The target is the DeoR-like transcriptional repressor C-terminal sensor domain-containing protein from Sphingobacterium sp.

Target sequence: MVTHSLPIANILANLPNISLIFAGGAFCKSSLTMQGQQTISTFEEIYADVSFIGVCSLDPYRGLTARTREETAIKRVLCQNSMNIVAATTSNKLDTLASFLTCRASDISYLITEKDPSDRILQPYVEQGITIL

Starting binder sequence: GDDDDDDEDDDIEDIDAVLEFARALRENGHSKDAFPELSEATRRRLRRALIKYAQEFDDDFGDDFTLPVRL

Predicted complex (target, then binder):
Amino acid sequence: MVTHSLPIANILANLPNISLIFAGGAFCKSSLTMQGQQTISTFEEIYADVSFIGVCSLDPYRGLTARTREETAIKRVLCQNSMNIVAATTSNKLDTLASFLTCRASDISYLITEKDPSDRILQPYVEQGITIL
Amino acid sequence: GDDDDDDEDDDIEDIDAVLEFARALRENGHSKDAFPELSEATRRRLRRALIKYAQEFDDDFGDDFTLPVRL
């Protein structure tokens, strides 16, 4: 497993039989993640079976967007280098936009929210081909 | 204490559910059949874990949550 998140790395470090790559870079205290070109380069070398990503903003027609270029760059690499993308989010991030395009809604394989999968707010995402989990 | 396994088992079980889904995707050719093939308990655990991570990292650590899984 690969991560740039200090909290995730701590969880994975305590698990037996899991190979951990902790991507280096400049540590961002507000997100508790490694950031920058070294971090991006580490993720560029990885081809994932599935990547689970958090959401800053997701819109069914305009896609996944983020507030910073640093977040966008890492998530964009994951969208390009993963067989499947699972977006995990609270529903308040749906139907919102931020400044930087990460990927299209059609690049997302699965969406998980706290809403019941049959909730009507999710239907536009289903129409884009996203499977609700 | 030396017997803290019960307090840490939630994180272990959460990551085990993530890995079980990743294995099911690979075994099913990355098709939509992978999630329904999981047990109901595993599906619920996966949903709860990922929603928890989305909430915790969003509220405490900004919007950055990524977990690429390579088997």
């Amino acid at each position: 497993m690969v991560t740039h998140s200090l909290p995730i790395a701590n969880i994975l470090a305590n698990l037996p039989n899991i190979s951990l790559i902790f991507a280096g870079g400049a540590f961002c205290k507000s997100s508790l993640t490694m950031q920058g070109q070294q971090t991006i380069s580490t993720f560029e070398e990885i081809y994932a079976d599935v990547s689970f990503i958090g959401v800053c903003s997701l819109d069914p027609y305009r896609g996944l967007t983020a507030r910073t270029r640093e977040e966008t760059a890492i998530k964009r690499v994951l969208c390009q280098n993963s067989m499947n993308i699972v977006a995990a989010t609270t529903s308040n991030k749906l139907d919102t936009l931020a400044s930087f395009l990460t990927c299209r809604a059609s690049d997302i394989s699965y969406l998980i929210t706290e809403k019941d999968p049959s909730d009507r707010i999710l239907q536009p995402y289903v129409e884009q081909g996203i499977t609700i989990l | 204490g030396d017997d803290d396994d019960d307090d840490e088992d939630d994180d272990i079980e959460d990551i085990d559910a993530v890995l079980e889904f990743a294995r099911a995707l690979r075994e099913n050719g990355h098709s939509k059949d992978a999630f329904p093939e999981l047990s109901e308990a595993t599906r619920r655990r996966l949903r709860r874990a990922l929603i928890k991570y989305a909430q915790e990292f969003d509220d405490d650590f900004g919007d950055d949550f990524t977990l690429p899984v390579r088997l």

Every structure and binding outcome described here was computed, and none was measured.

The first variant was F61Y+F65W. Binder Phe61, in helix 3, had packed against target Ser31 and Leu32, and Phe65, in the following loop, against target Ile8, Phe52, Ile53 and Gly54. The pair appeared to boost predicted binding and became the parent, the best design so far. Tyr61 exchanged Ser31 for target Pro7, while Trp65 additionally reached target Ala88. The larger ring may have filled this hydrophobic patch more completely.

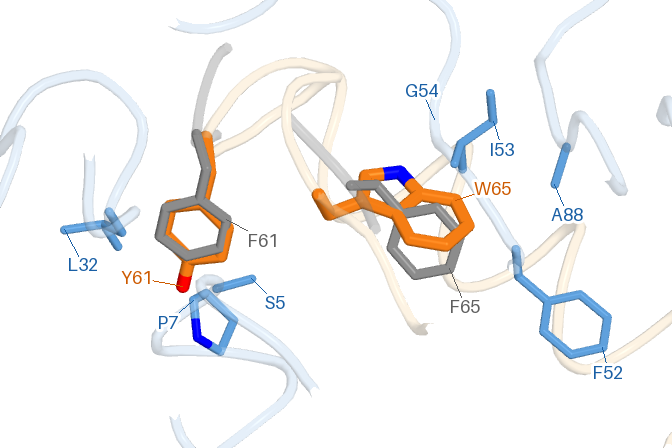
F65W and F61Y, with old side chains gray, new ones orange, and target residues including Pro7, Leu32, Phe52 and Ala88 blue. In every panel, a dashed line is a polar contact in that particular model; only those that persist from model to model count as bonds in the text.

In A22L+K32L+Y61R, binder Ala22 and Lys32 had only grazed target Val50 and Ser109, respectively, while Tyr61 had contacted target Pro7 and Leu32. Predicted binding was greatly diminished. The variant found no reliable position on the target, so contacts could not reveal the cause.

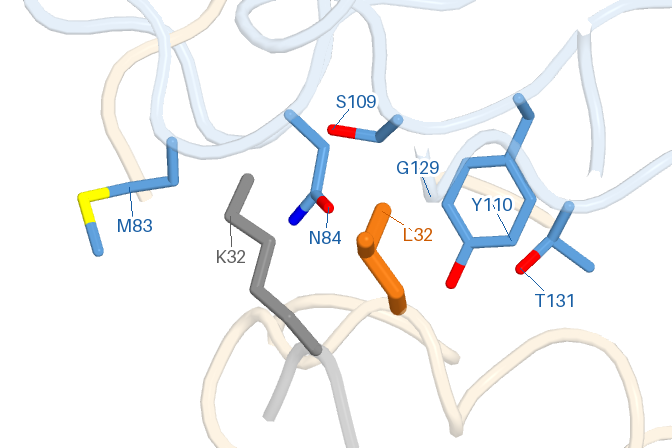
K32L near target Ser109, Tyr110 and Thr131, with the variant laid onto the parent's pose.

Next came D63S+P68G. Binder Asp63 had formed salt bridges with target Arg67 and Lys93 but lay near the like-charged target Glu71. Pro68, in the binder's strand, had touched target Val2 and Leu78. This variant was predicted to be a stronger binder and became the parent. Ser63 hydrogen-bonded to Glu71 and the target Cys56 backbone, while Gly68 kept only its backbone bond to Val2. Exchanging repulsion for hydrogen bonds plausibly outweighed the lost salt bridges.

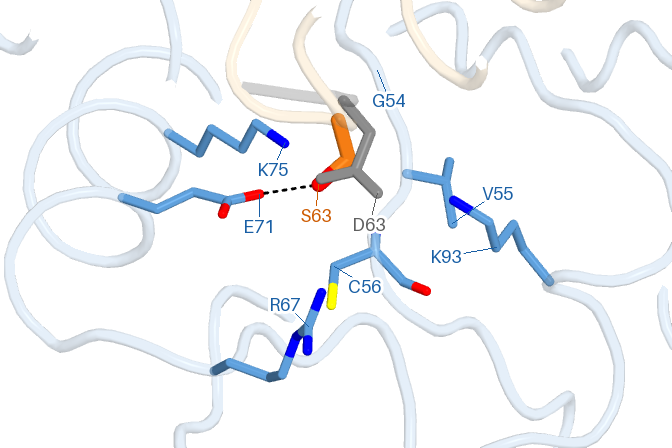
D63S among target Cys56, Arg67, Glu71 and Lys93.

V18I+A54R+L67M+G68A altered binder Val18 and Leu67, both on target Phe52, Ala54 on target Thr89, and Gly68 beside target Val2. Modelled binding afterward was sharply reduced. Ile18 and Ala68 kept the earlier contacts, Met67 shifted its packing from Phe52 to target Ile8, and Arg54 had no stable partner. A long, charged side chain may have fitted poorly where alanine had sat close to the target.

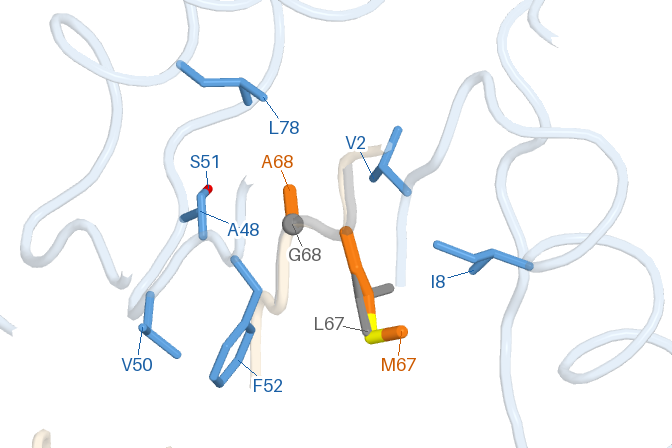
L67M and G68A near target Val2, Ile8 and Phe52.

In F21M+T66V+L67F+V69L, binder Phe21, Leu67 and Val69 had all packed around target Phe52, and Thr66 had hydrogen-bonded to target His4. The combination appeared to compromise predicted binding severely. Met21 lost target Leu133, Phe67 lost target Met1, Leu69 lost Phe52, and Val66 gave up the His4 bond but gained target Phe43. Reshaping several neighboring side chains at once probably spoiled their fit.

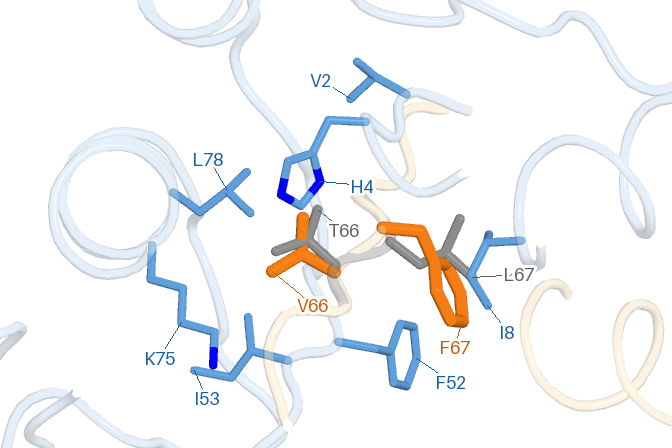
T66V and L67F near target His4, Ile8, Phe52 and Leu78.

E8L+V18I+L50M replaced binder Glu8, which had brushed target Leu15, and Val18 and Leu50, which had rested on target Phe52. Predicted binding was enhanced, and all three replacements entered the parent. Leu8 remained peripheral and Ile18 stayed on Phe52. Met50 kept Phe52 and target Ile112 and added target Ala88, suggesting that its flexible chain filled spare room, although its contribution was not isolated.

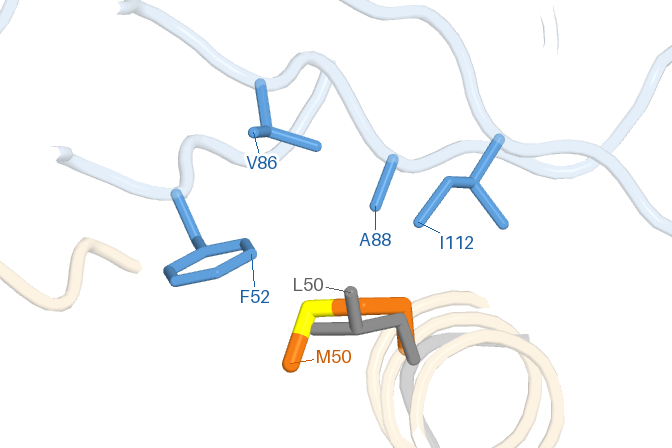
L50M beside target Phe52, Ala88 and Ile112.

In D64W+V69F, binder Asp64 had hydrogen-bonded to target Gln35 and touched target Ser31, Thr33 and Glu71. Val69 had packed on target Met1, Val50 and Phe52. The variant was predicted to bind more weakly than its parent. Trp64 made only a backbone bond to target Ser5, and Phe69 touched only target Asp49, having lost valine's backbone pairing. Binder Ser63 also left target Cys56, so the bulky rings apparently displaced both loop and strand.

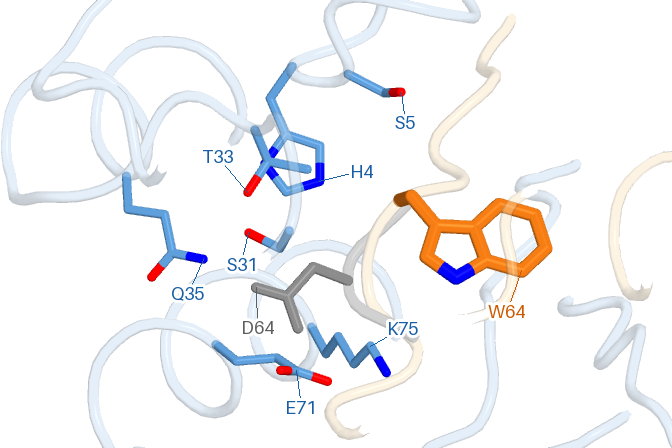
D64W near target Ser5, Ser31, Gln35 and Glu71.

I15V+Q55Y changed binder Ile15, which had packed on target Met1, Leu12, Leu15 and Ile18, and Gln55, which had skimmed target Thr90. Computed binding was essentially unchanged, and the parent was retained. Val15 lost Leu12, whereas Tyr55 settled against Thr90. The effects may have been small or may have cancelled.

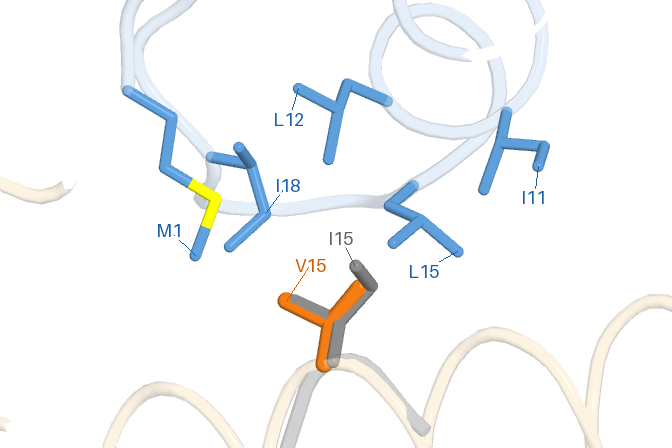
I15V among target Met1, Leu12, Leu15 and Ile18.

In I12R+E37L+T66V+G68A, binder Ile12 had lightly touched target Leu15, and Glu37 had lacked a steady partner. Thr66 had hydrogen-bonded to target His4, and Gly68 to the target Val2 backbone. The set appeared to boost predicted binding and was carried forward. Arg12 reached target Pro16, Leu37 stayed clear, and Ala68 kept the backbone bond. Val66 traded the His4 bond for packing on target Phe43, and valine may have suited both the strand and its largely nonpolar surroundings. T66V and G68A had each occurred in much poorer variants, showing how companions can obscure a replacement's effect.

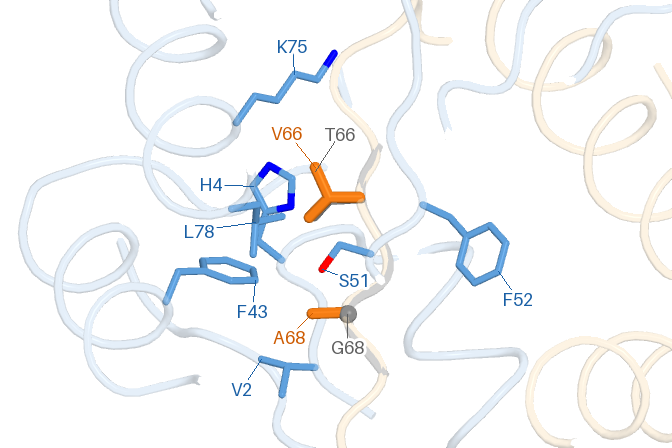
T66V and G68A near target Val2, His4, Phe43 and Leu78.

H30Y+S63Y+W65L+L71M involved binder His30, hydrogen-bonded to target Asn84; Ser63, bonded to target Cys56 and Glu71; Trp65, on the patch around target Phe52; and Leu71, on target Asp49. Predicted binding was diminished. Tyr30 bonded to Asp49 instead, and Met71 kept only a backbone bond there. Tyr63 abandoned serine's partners for target Pro7, while Leu65 lost Phe52 and target Ala88. The loop seemed to need its small polar residue and its large ring where they had been.

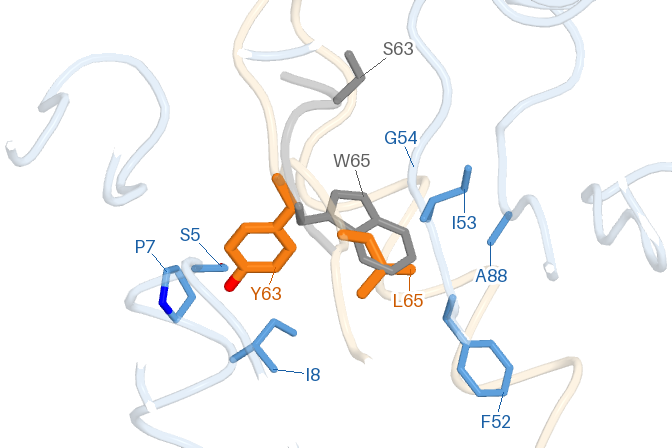
W65L and S63Y near target Pro7, Ile8, Phe52 and Ala88.

In R12K+D64Q, binder Arg12 had rested on target Pro16, and Asp64 had bonded to target Gln35 near the like-charged target Glu71. The variant was predicted to bind about as well as the parent, which was kept. Lys12 merely brushed target Leu15. Gln64 retained the Gln35 bond without the charge but lost a backbone bond to target His4, so any relief of repulsion may have been offset.

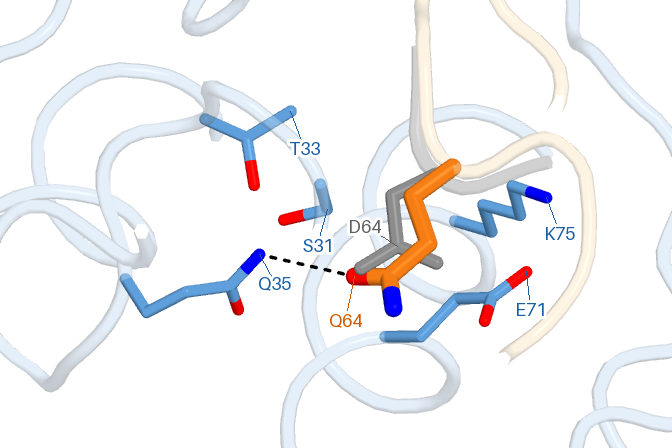
D64Q near target Ser31, Gln35 and Glu71.

R12E+L19K+D60R+A68P replaced binder Arg12 on target Pro16, Leu19 on target Met1, Asp60 at the fringe of target Ser30, and Ala68 beside target Val2. Modelled binding was reduced. Glu12 moved to target Leu15, Lys19 touched Met1 and target Ile18, and Arg60 found no partner. Pro68 gained packing on target Val2, Phe43 and Leu78. The contacts did not clearly explain the decline, although charges placed against nonpolar residues may have been costly.

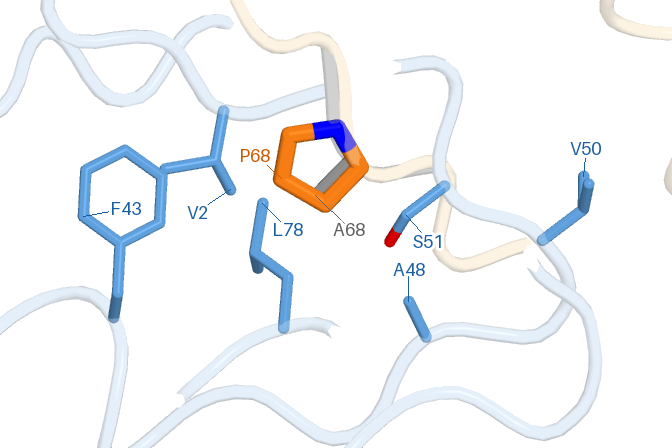
A68P near target Val2, Phe43 and Leu78.

In I15M+L25D+S63D+L71E, binder Ile15 had packed around target Leu12; Leu25 on target Val50, Asn84 and Tyr110; Ser63 on target Cys56; and Leu71 on target Asp49. These replacements appeared to compromise predicted binding. Met15 kept its contacts, but Asp25 lost Tyr110 while bonding to Asn84, and binder Glu71 lost its packing on Asp49. Asp63 regained its salt bridges along with its unfavorable proximity to target Glu71. Acidic groups probably suited these nonpolar or already acidic surroundings poorly.

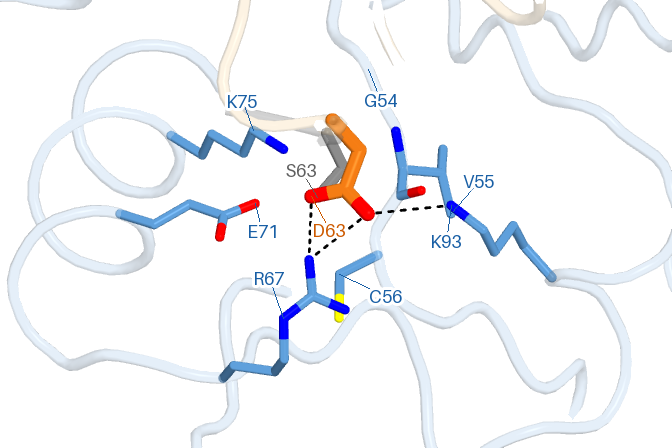
S63D among target Cys56, Arg67, Glu71 and Lys93.

F21Y+F35P+V69L changed binder Phe21, on target Phe52, Tyr110 and Leu133; Phe35, also on Leu133; and Val69, on target Met1, Val50 and Phe52. Predicted binding was greatly diminished. Tyr21 lost Tyr110, Pro35 lost Leu133, and Leu69 lost Val50. The hydrophobic cluster had apparently loosened, and proline may also have disturbed helix 2.

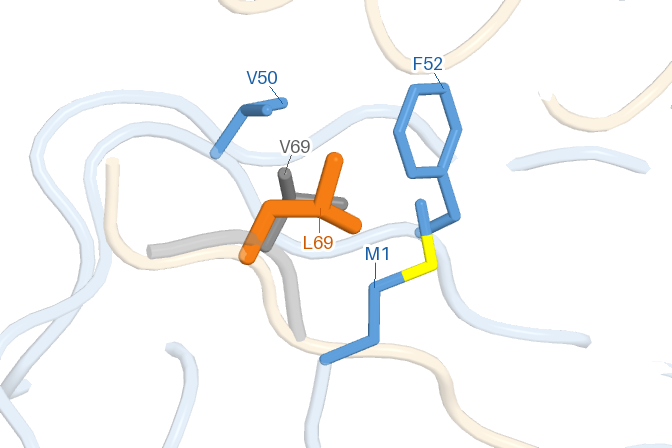
V69L beside target Met1, Val50 and Phe52.

In I18Y+F21L+I51A+L67M, binder Ile18 and Phe21 had shared target Phe52, Ile51 had covered target Ile112, Thr113 and Glu114, and Leu67 had touched target Met1 and Ile8. The variant was predicted to be a far weaker binder. Tyr18 stayed on Phe52 and Met67 gained it, but Leu21 lost target Tyr110 and Leu133, and Ala51 scarcely reached the target. The two smaller side chains probably left gaps.

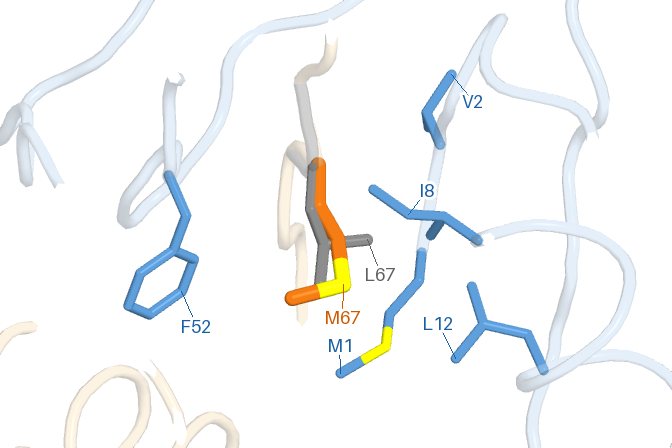
L67M near target Met1, Ile8 and Phe52.

F21L+W65H replaced two binder aromatics that had both packed on target Phe52. Computed binding was reduced. Leu21 only grazed Phe52 and target Val86. His65 kept its backbone bond to target Gly54 but turned toward target Ser5, Pro7, Ser31 and Thr33. Its new hydrogen bonds apparently could not make up for the hydrophobic packing lost at the two positions.

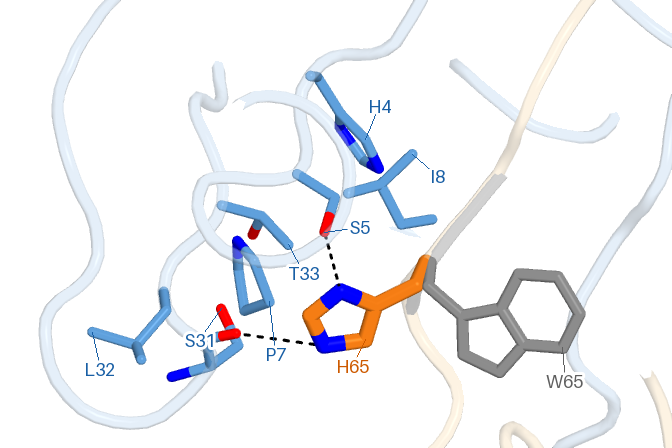
W65H near target Ser5, Pro7, Ser31 and Thr33.

In D4N+R47A, binder Asp4 had made no lasting target contact, whereas Arg47, in helix 3, had packed on target Leu133 and hydrogen-bonded to its backbone. The pair appeared to compromise predicted binding. Asn4 remained unengaged, and Ala47 only brushed target Ile112. Losing arginine's hold on the end of the target chain was the likelier cause.

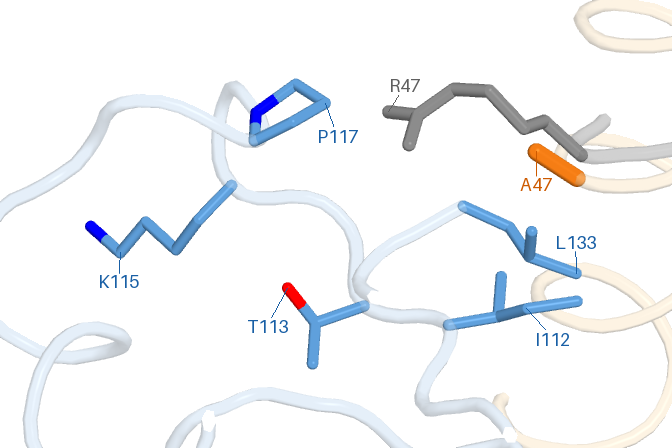
R47A near target Ile112 and Leu133.

D58G+L67V changed binder Asp58, salt-bridged to target Lys93, and Leu67, on target Met1 and Ile8. Predicted binding was roughly preserved, and the parent stayed. Gly58 lost the salt bridge, while Val67 lost Met1 but kept Ile8 and its backbone pairing with target Phe52. Neither lost contact seemed essential.

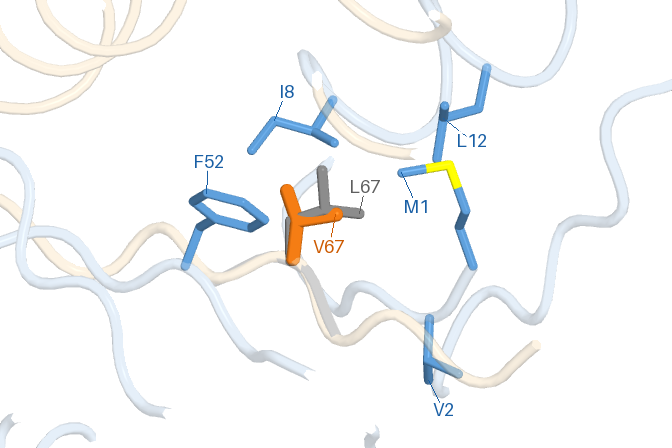
L67V near target Met1, Ile8 and Phe52.

In I18M+I51A+L67K, binder Ile18 had touched target Phe52, Ile51 target Ile112 through Glu114, and Leu67 target Met1 and Ile8. The variant was predicted to bind far more weakly than the parent. Met18 added Met1, but Ala51 lost steady contact, and Lys67 lay against Ile8 and Phe52. A gap at position 51 and a charge in nonpolar surroundings could both have contributed.

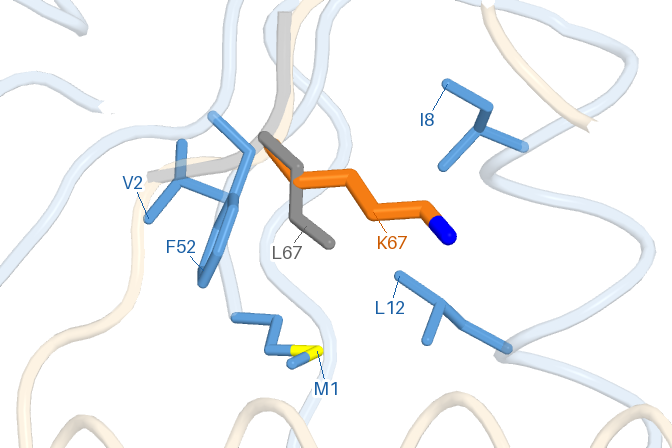
L67K near target Met1, Ile8 and Phe52.

The best design was therefore the parent established by I12R+E37L+T66V+G68A. Relative to the start it carried E8L+I12R+V18I+E37L+L50M+F61Y+D63S+F65W+T66V+P68A, and it was predicted to bind far better, with a confidently modelled interface.

Final binder sequence: GDDDDDDLDDDREDIDAILEFARALRENGHSKDAFPLLSEATRRRLRRAMIKYAQEFDDDYGSDWVLAVRL

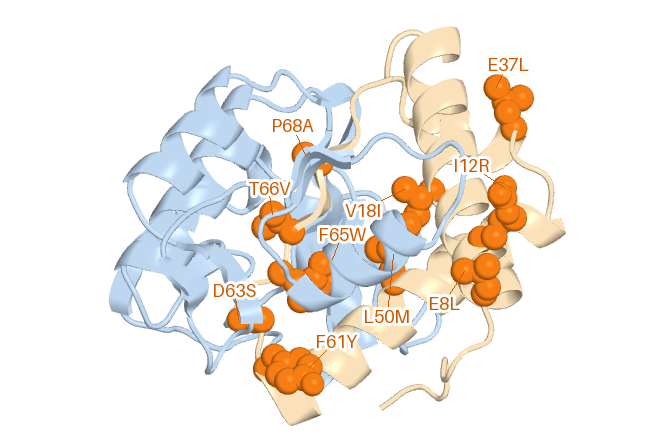
The final complex, with the target pale blue, the binder pale orange, and side chains that differ from the start as orange spheres.

The predictions favored close hydrophobic packing around target Phe52, supplied by binder Ile18, Phe21, Met50, Trp65 and Val69. Position 21 did best as phenylalanine, 65 as tryptophan and 69 as valine, though no replacement was tested alone. Around this center, they favored nonpolar side chains at binder positions 15, 19, 25, 51 and 66, a small residue at 54, leucine or valine at 67, and arginine at 47 to reach target Leu133.

The favored polar interactions were backbone pairing of binder residues 65 to 69 with target Val2 and the stretch from Asp49 to Gly54, and hydrogen bonds from a small, neutral Ser63 to target Cys56 and Glu71. The salt bridge from binder Asp58 appeared dispensable, and position 64 accepted aspartate or glutamine. The predictions argued against charges on the nonpolar patches, smaller side chains at binder positions 21, 47, 51 and 65, and bulky rings at 63, 64 and 69.